The target is a PadR family transcriptional regulator from Streptomyces, or possibly one domain of it. Its binding site is mostly helical and mixes nonpolar side chains with charged ones.

Target sequence: MAAPKSPKSPKLNLISLALLELLDEEDMHPYEMQQRLRDRGRDRLVKLTAGSLYHSVERLEKLGLITAVETNRQGRLPERTVYAITADGRAAFTDRLREMVATPDREYPAFPLALAFLHSLERDEAIERLTWRSTMLEAEIAAEEAVAGRLTEQGTEPLYFLDLTWQIAAHRSQLEWIQKTIQQLSTNSLTWPAPASARRAAAPGEDGDDR

The starting design is a 67-residue minibinder: SEYVKGGETMADLYLEGEKEAARVIFSLVKEFFPELKDEADAALKEILKSDKPFDKMYAWVREVAKR

Backbone model:
Amino acid sequence: MAAPKSPKSPKLNLISLALLELLDEEDMHPYEMQQRLRDRGRDRLVKLTAGSLYHSVERLEKLGLITAVETNRQGRLPERTVYAITADGRAAFTDRLREMVATPDREYPAFPLALAFLHSLERDEAIERLTWRSTMLEAEIAAEEAVAGRLTEQGTEPLYFLDLTWQIAAHRSQLEWIQKTIQQLSTNSLTWPAPASARRAAAPGEDGDDR
Amino acid sequence: SEYVKGGETMADLYLEGEKEAARVIFSLVKEFFPELKDEADAALKEILKSDKPFDKMYAWVREVAKR
Repeated sequence: MAAPKSPKSPKLNLISLALLELLDEEDMHPYEMQQRLRDRGRDRLVKLTAGSLYHSVERLEKLGLITAVETNRQGRLPERTVYAITADGRAAFTDRLREMVATPDREYPAFPLALAFLHSLERDEAIERLTWRSTMLEAEIAAEEAVAGRLTEQGTEPLYFLDLTWQIAAHRSQLEWIQKTIQQLSTNSLTWPAPASARRAAAPGEDGDDR
Repeated sequence: SEYVKGGETMADLYLEGEKEAARVIFSLVKEFFPELKDEADAALKEILKSDKPFDKMYAWVREVAKR
């Protein structure tokens, strides 16, 4: 899969996508953008900091996807900049969304790598650590289900919280796998490994040059 | 307006859901690790005051896991 090309932001980052969605609804300055993203719970979907938001606004303006509108100083407010989405911004949002829905991005979560190295722990310690993880996943699921339950009781159509139902399904799948693995380790149906030197998969004879 | 009623935001719903989940999990922690009971009670108190309960919960678990 090729690296994304940078001009005209053919692959918008996630904060930029969220900002374009807000600005399609209403022109606003960056402080309002941050508050509204938090109110909508978007910081659970993207890593949001004030610095990263401001840098995304600067990039979107440089690319012509949003534009500054005239600053209004009525009411003794300090000078501020209100931004509006452009036609190019709307097109970029739609194109990126189409790509995101159809095409999975490669993600590099840490847990699978930890599992590849699990044999470096003692068996009982591995079981204990996996038990802590399963307990935390149960917490995640309980929180998500509480929110989904409240939305359902309020009559919110399920279409409007698909992100939540996706996450519940994903966390349940992970929890089931972990619980099964703990059982297999505890009963020795999954045997503990040979010494570490014998477990290391030999890398091909690469010299470390990976041009 | 979008997904909630009565002026609540999605952030409000997640905050309350996290606090509810923290109470359940810390009850389990105390059952499975009774030696942590006093620490867990103190941690839960701080978690329930927080506007980011799960961030505090994960920080506490990470600290316990270093032992």

All structures and outcomes described here are computed predictions, and none has been measured experimentally. Each candidate is made from, and compared with, the parent sequence, meaning the best design up to that point.

The first candidate has phenylalanine in place of Ile25 and is superior by the score. From the binder's first helix, isoleucine rests against target Glu138 and Ala139. The ring keeps Ala139 and trades Glu138 for target Trp132, Thr135 and Met136, while binder Leu28 gains contact with target Thr135 and Glu138. Broader coverage of this largely nonpolar patch probably explains the gain, and Phe25 is carried forward.

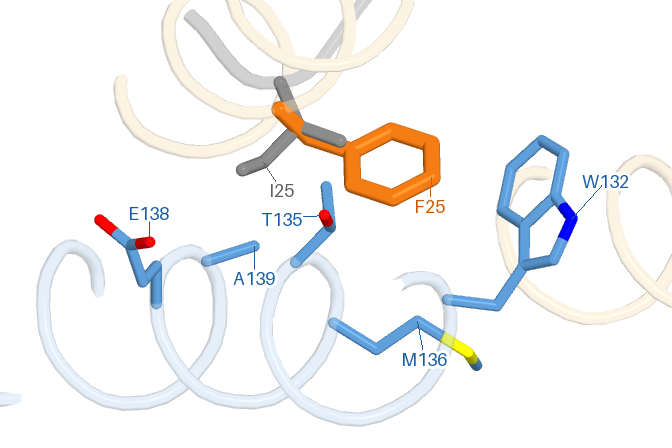
Phenylalanine (orange) in place of binder Ile25 (gray), with target Trp132, Thr135, Met136, Glu138 and Ala139 in blue. In every panel, a dashed line is a polar contact in that particular model; the text goes by what most predictions agree on, which may be fewer bonds.

Leucine in place of Val24, on the same helix, is also superior and joins the parent sequence. Valine has no consistent contact with the target, whereas the longer leucine just reaches target Glu138 and Ala142. It may cover the edge of the interface, though such light contact is only a partial explanation.

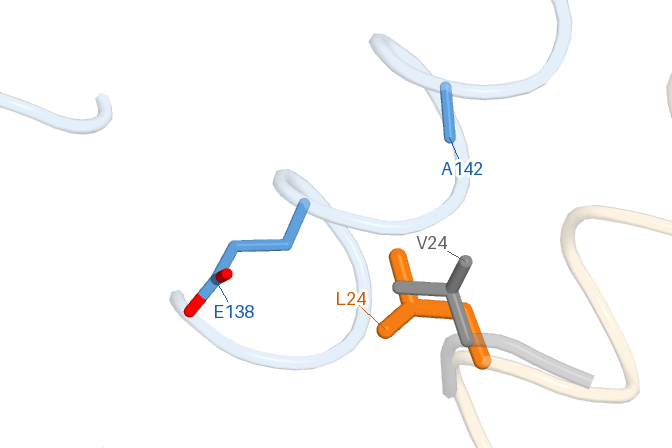
Leucine in place of binder Val24, beside target Glu138 and Ala142.

The next candidate combines tyrosine in place of Phe33 with phenylalanine in place of Tyr58. It is inferior by the score, and neither substitution is kept. In the loop after the first helix, binder Phe33 contacts target Glu128, Thr131 and Trp132, of which tyrosine retains only Trp132. On the binder's third helix, phenylalanine at position 58 still lies against target Met136 and Glu140 but lacks the hydroxyl that hydrogen-bonds to Glu140. Either substitution, or both, could be responsible.

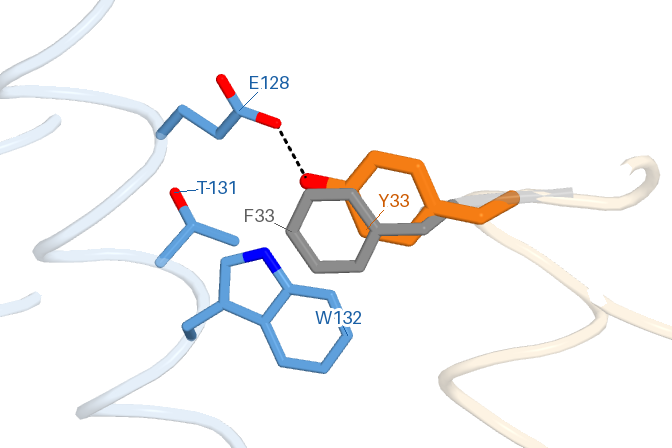
Tyrosine in place of binder Phe33, with target Glu128, Thr131 and Trp132.

Asparagine in place of Ala11 leaves the score about level, so the parent sequence stands. Near the start of the first helix, alanine touches target Asp39 and forms a hydrogen bond with it, backbone to backbone. Asparagine keeps the bond and loses the packing, which seems to contribute little.

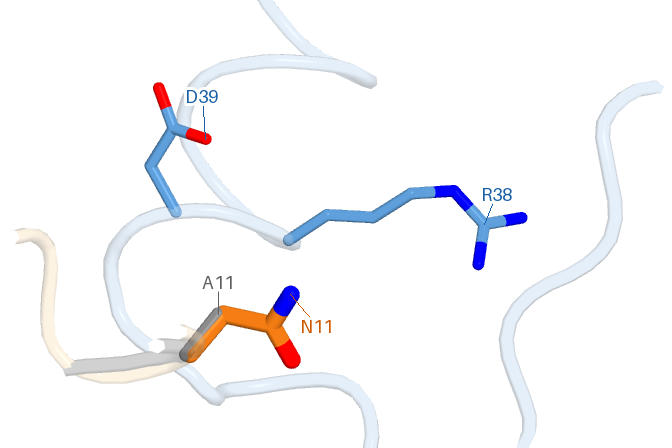
Asparagine in place of binder Ala11, near target Arg38 and Asp39.

With glutamine in place of Glu2, the candidate is comparable to the parent sequence and is not adopted. Glutamate, in the binder's opening loop, has no stable partner on the target, and glutamine only brushes target Glu25. Removing the negative charge appears to change little.

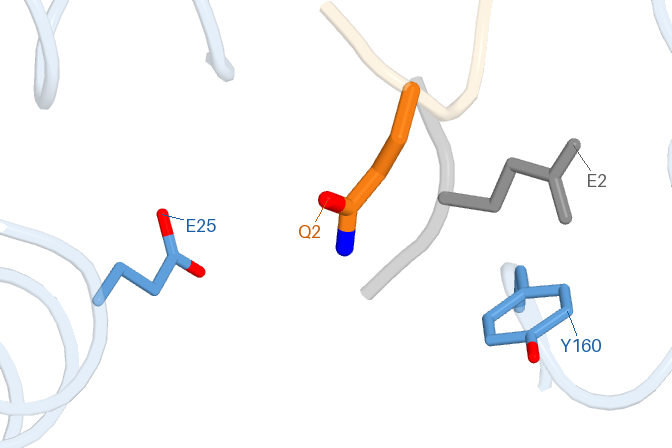
Glutamine in place of binder Glu2, with target Glu25 and Tyr160.

Threonine in place of Glu18 makes no clear difference to the score, and glutamate stays. This first-helix position gives up a salt bridge to target Arg44 for a glancing contact with target Ala143. Salt bridges compete with solvation by water, which may be why this one seems dispensable.

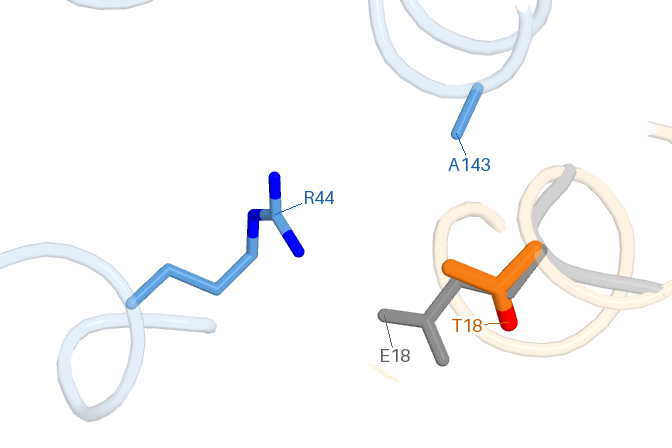
Threonine in place of binder Glu18, with target Arg44 and Ala143.

Isoleucine in place of Ala11 scores about the same as the parent sequence, which keeps its alanine. The branched side chain leans on target Arg38 as well as Asp39, but the backbone hydrogen bond to Asp39 disappears. The gain and loss may cancel, or the position may simply be tolerant.

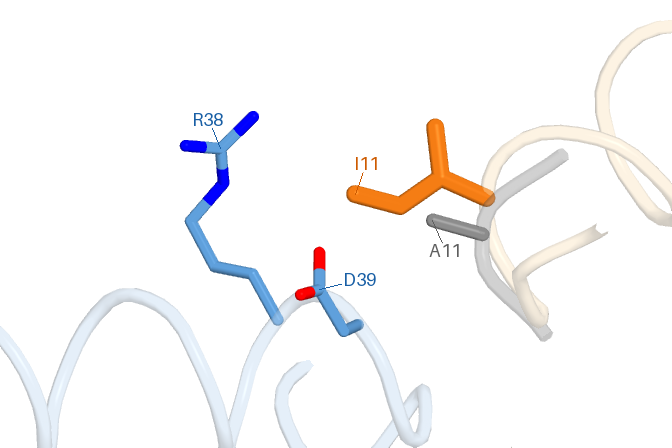
Isoleucine in place of binder Ala11, near target Arg38 and Asp39.

A candidate with tyrosine in place of Ala21 is far inferior by the score and is set aside. Here the binder's first helix faces three target alanines, Ala139, Ala142 and Ala143, and its own alanine touches them all. Tyrosine retains only the latter two. Binder Phe25 also loses target Ala139, and binder Tyr58 stops packing against target Glu140, suggesting that the bulky ring wedges closely fitted helices apart.

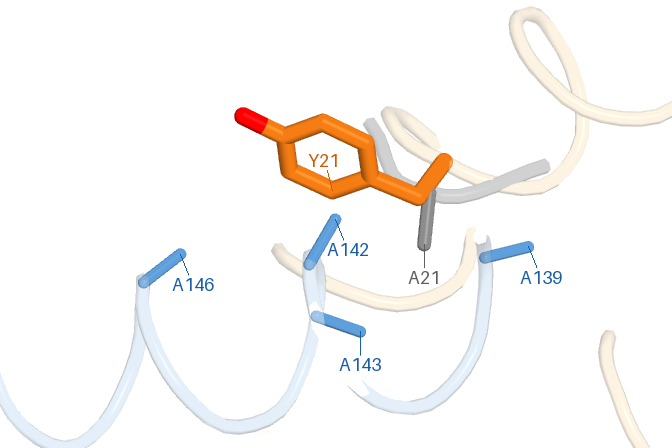
Tyrosine in place of binder Ala21, facing target Ala139, Ala142, Ala143 and Ala146.

Proline in place of Glu2 is on a par with the parent sequence and is not retained. Unlike the unengaged glutamate, proline settles against target Tyr160, while a salt bridge between binder Lys52 and target Asp43 is lost. The new nonpolar contact brings no evident net benefit.

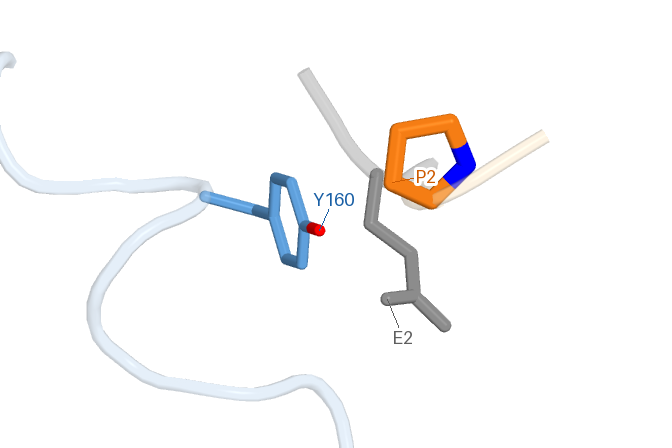
Proline in place of binder Glu2, beside target Tyr160.

Aspartate in place of Tyr3 leaves the score essentially unchanged, so tyrosine remains. In this parent sequence the loop tyrosine only grazes target Arg42, so there is probably little to lose. Aspartate makes no lasting contact, although binder Glu2 now forms a salt bridge with that arginine.

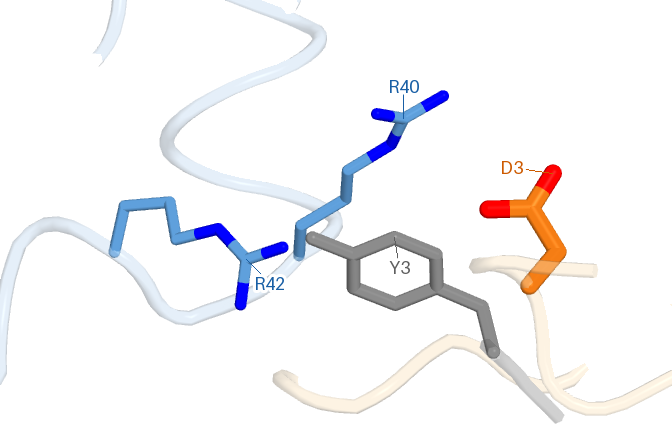
Aspartate in place of binder Tyr3, with target Arg40 and Arg42.

Lysine in place of Glu2, together with arginine in place of Phe32, is superior by the score, and both pass into the parent sequence. Where glutamate has no steady partner, lysine forms a salt bridge with target Glu25 and lies against target Tyr160. At the end of the first helix, arginine preserves phenylalanine's contact with target Thr131 and adds a hydrogen bond to target Thr135 and a salt bridge to target Glu138. Each substitution sets a positive charge beside a target glutamate, a plausible source of the gain, but their contributions cannot be separated.

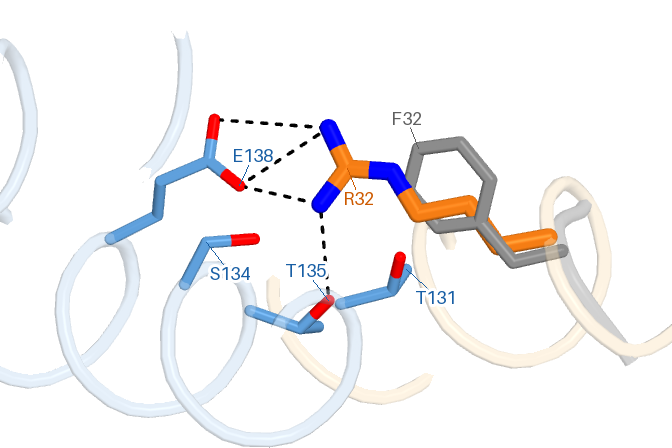
Arginine in place of binder Phe32, with target Thr131, Ser134, Thr135 and Glu138.

Glutamine in place of Phe33 is far inferior, and phenylalanine stays. The ring sits against target Glu128, Thr131 and Trp132, whereas glutamine only skims Glu128 and Trp132. A flexible polar amide is probably a poor substitute for a flat nonpolar face beside tryptophan. The earlier tyrosine also loses contacts here, though its effect on the score is not isolated.

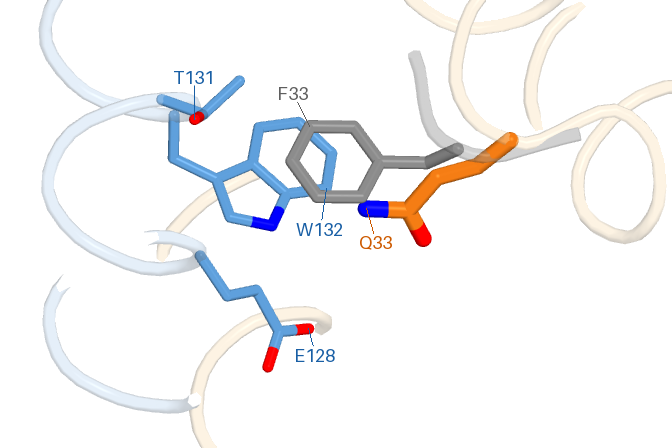
Glutamine in place of binder Phe33, with target Glu128, Thr131 and Trp132.

By the score, glutamate in place of Leu13 is inferior, so it is dropped. Leucine, on the first helix, nestles among target Val147, Arg150 and Leu151. Glutamate gains a salt bridge to Arg150 and hydrogen bonds to target Arg150 and Gln154, but loses both nonpolar neighbours. Binder Glu8 also loses its own salt bridge to target Arg150. The added polar bonds apparently do not repay the loss of hydrophobic packing.

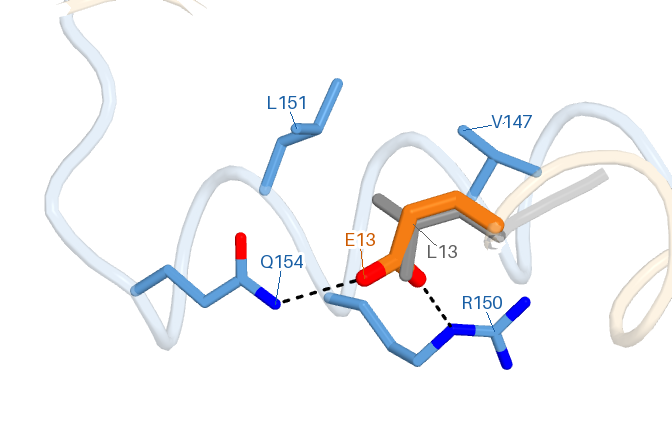
Glutamate in place of binder Leu13, with target Val147, Arg150, Leu151 and Gln154.

The candidate with glycine in place of Ala21 is superior by the score and becomes the parent sequence. Without the methyl group, contact with target Ala139, Ala142 and Ala143 becomes faint, so the contacts alone do not explain the gain. Glycine usually destabilizes a helix, but minimal bulk may let these surfaces fit more easily, which would agree with the result for tyrosine.

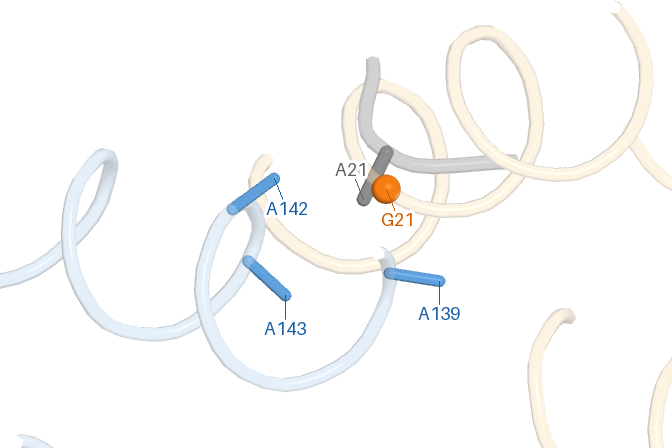
Glycine in place of binder Ala21, facing target Ala139, Ala142 and Ala143.

Glutamine in place of Tyr14 roughly ties with the parent sequence and is not carried forward. From the first helix, tyrosine contacts target Arg44 and Val147, and glutamine keeps only Arg44. Meanwhile, binder Tyr3 switches a hydrogen bond from target Arg42 to target Glu21. Together these shifts seem to matter little.

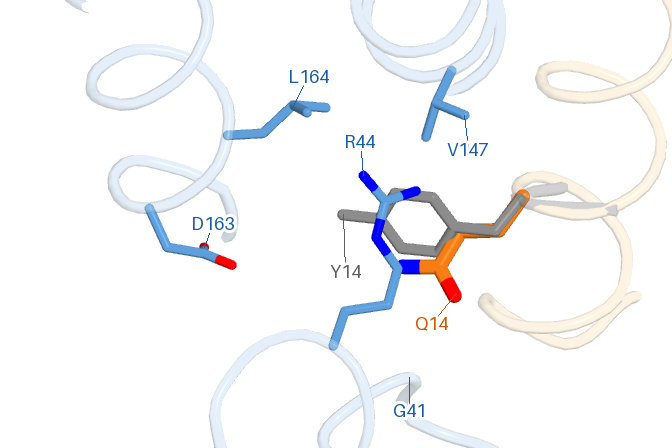
Glutamine in place of binder Tyr14, with target Gly41, Arg44, Val147, Asp163 and Leu164.

Glycine in place of Tyr14 is likewise about equal by the score, and tyrosine remains. Only traces of the contacts with target Arg44 and Val147 survive. Since the whole side chain can go without a clear cost, this ring appears to contribute little despite lying in the interface.

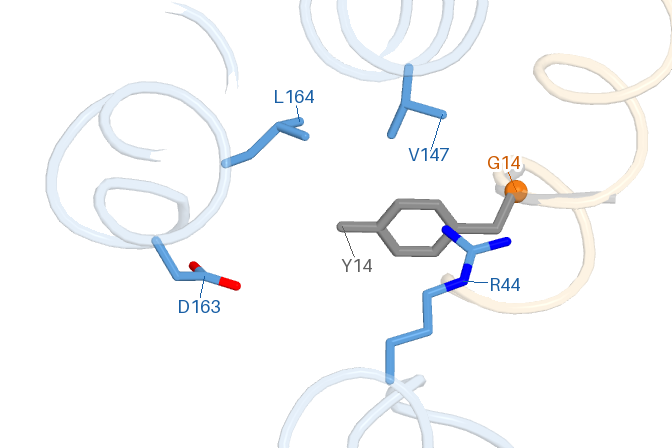
Glycine in place of binder Tyr14, with target Arg44, Val147, Asp163 and Leu164.

Tyrosine in place of Gly21 is far inferior to the parent sequence, which keeps glycine. Instead of lightly touching the three target alanines, the residue now presses on target Ala139, Glu140 and Ala143 and hydrogen-bonds to the backbone of target Met136. However, binder Met57 loses its packing against target Ala139, as does binder Tyr58 against target Glu140. The ring seems to win its contacts by crowding out the binder's third helix.

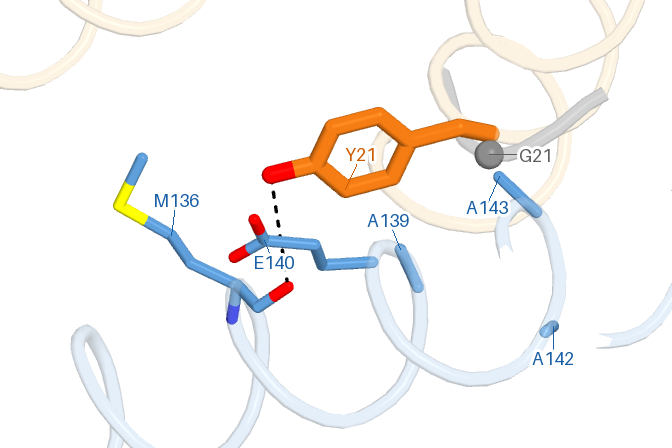
Tyrosine in place of binder Gly21, with target Met136, Ala139, Glu140, Ala142 and Ala143.

The best design in the series differs from the start in carrying Lys2, Gly21, Leu24, Phe25 and Arg32. It is far superior to the starting design by the score, and its interface is predicted with confidence.

Final sequence: SKYVKGGETMADLYLEGEKEGARLFFSLVKERFPELKDEADAALKEILKSDKPFDKMYAWVREVAKR

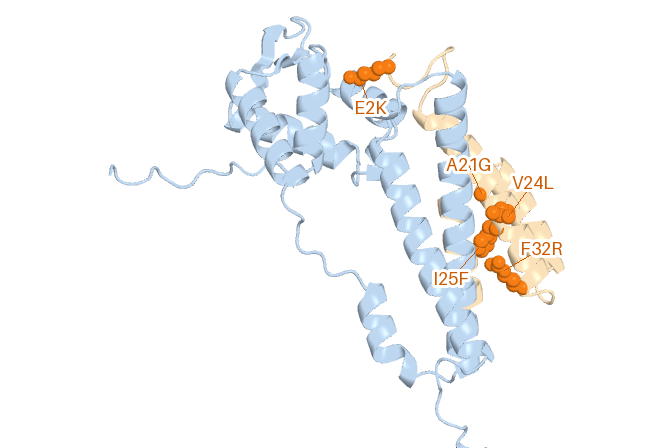
The final complex, with the target in pale blue, the binder in pale orange and the side chains that differ from the start as orange spheres.

For this target, the predictions favor a binder that covers the helical face around target Trp132, Met136 and Ala139 with nonpolar side chains. On the binder, that means phenylalanine at positions 25 and 33, leucine at the edge at position 24, and very little bulk at position 21, where glycine ranks highest of the residues tried. Further along, they favor binder Leu13 against target Val147 and Leu151. Binder Lys2 and Arg32, opposite target Glu25 and Glu138, are favored as a pair. The binder's third helix adds packing through Phe54, Met57, Tyr58 and Val61, although none of these is tested alone.

Binder positions 3, 11, 14 and 18 tolerate the substitutions tried. The predictions weigh against glutamate at position 13 and against combining tyrosine at 33 with phenylalanine at 58, and most strongly against a bulky ring at position 21 or a polar amide in place of the ring at position 33.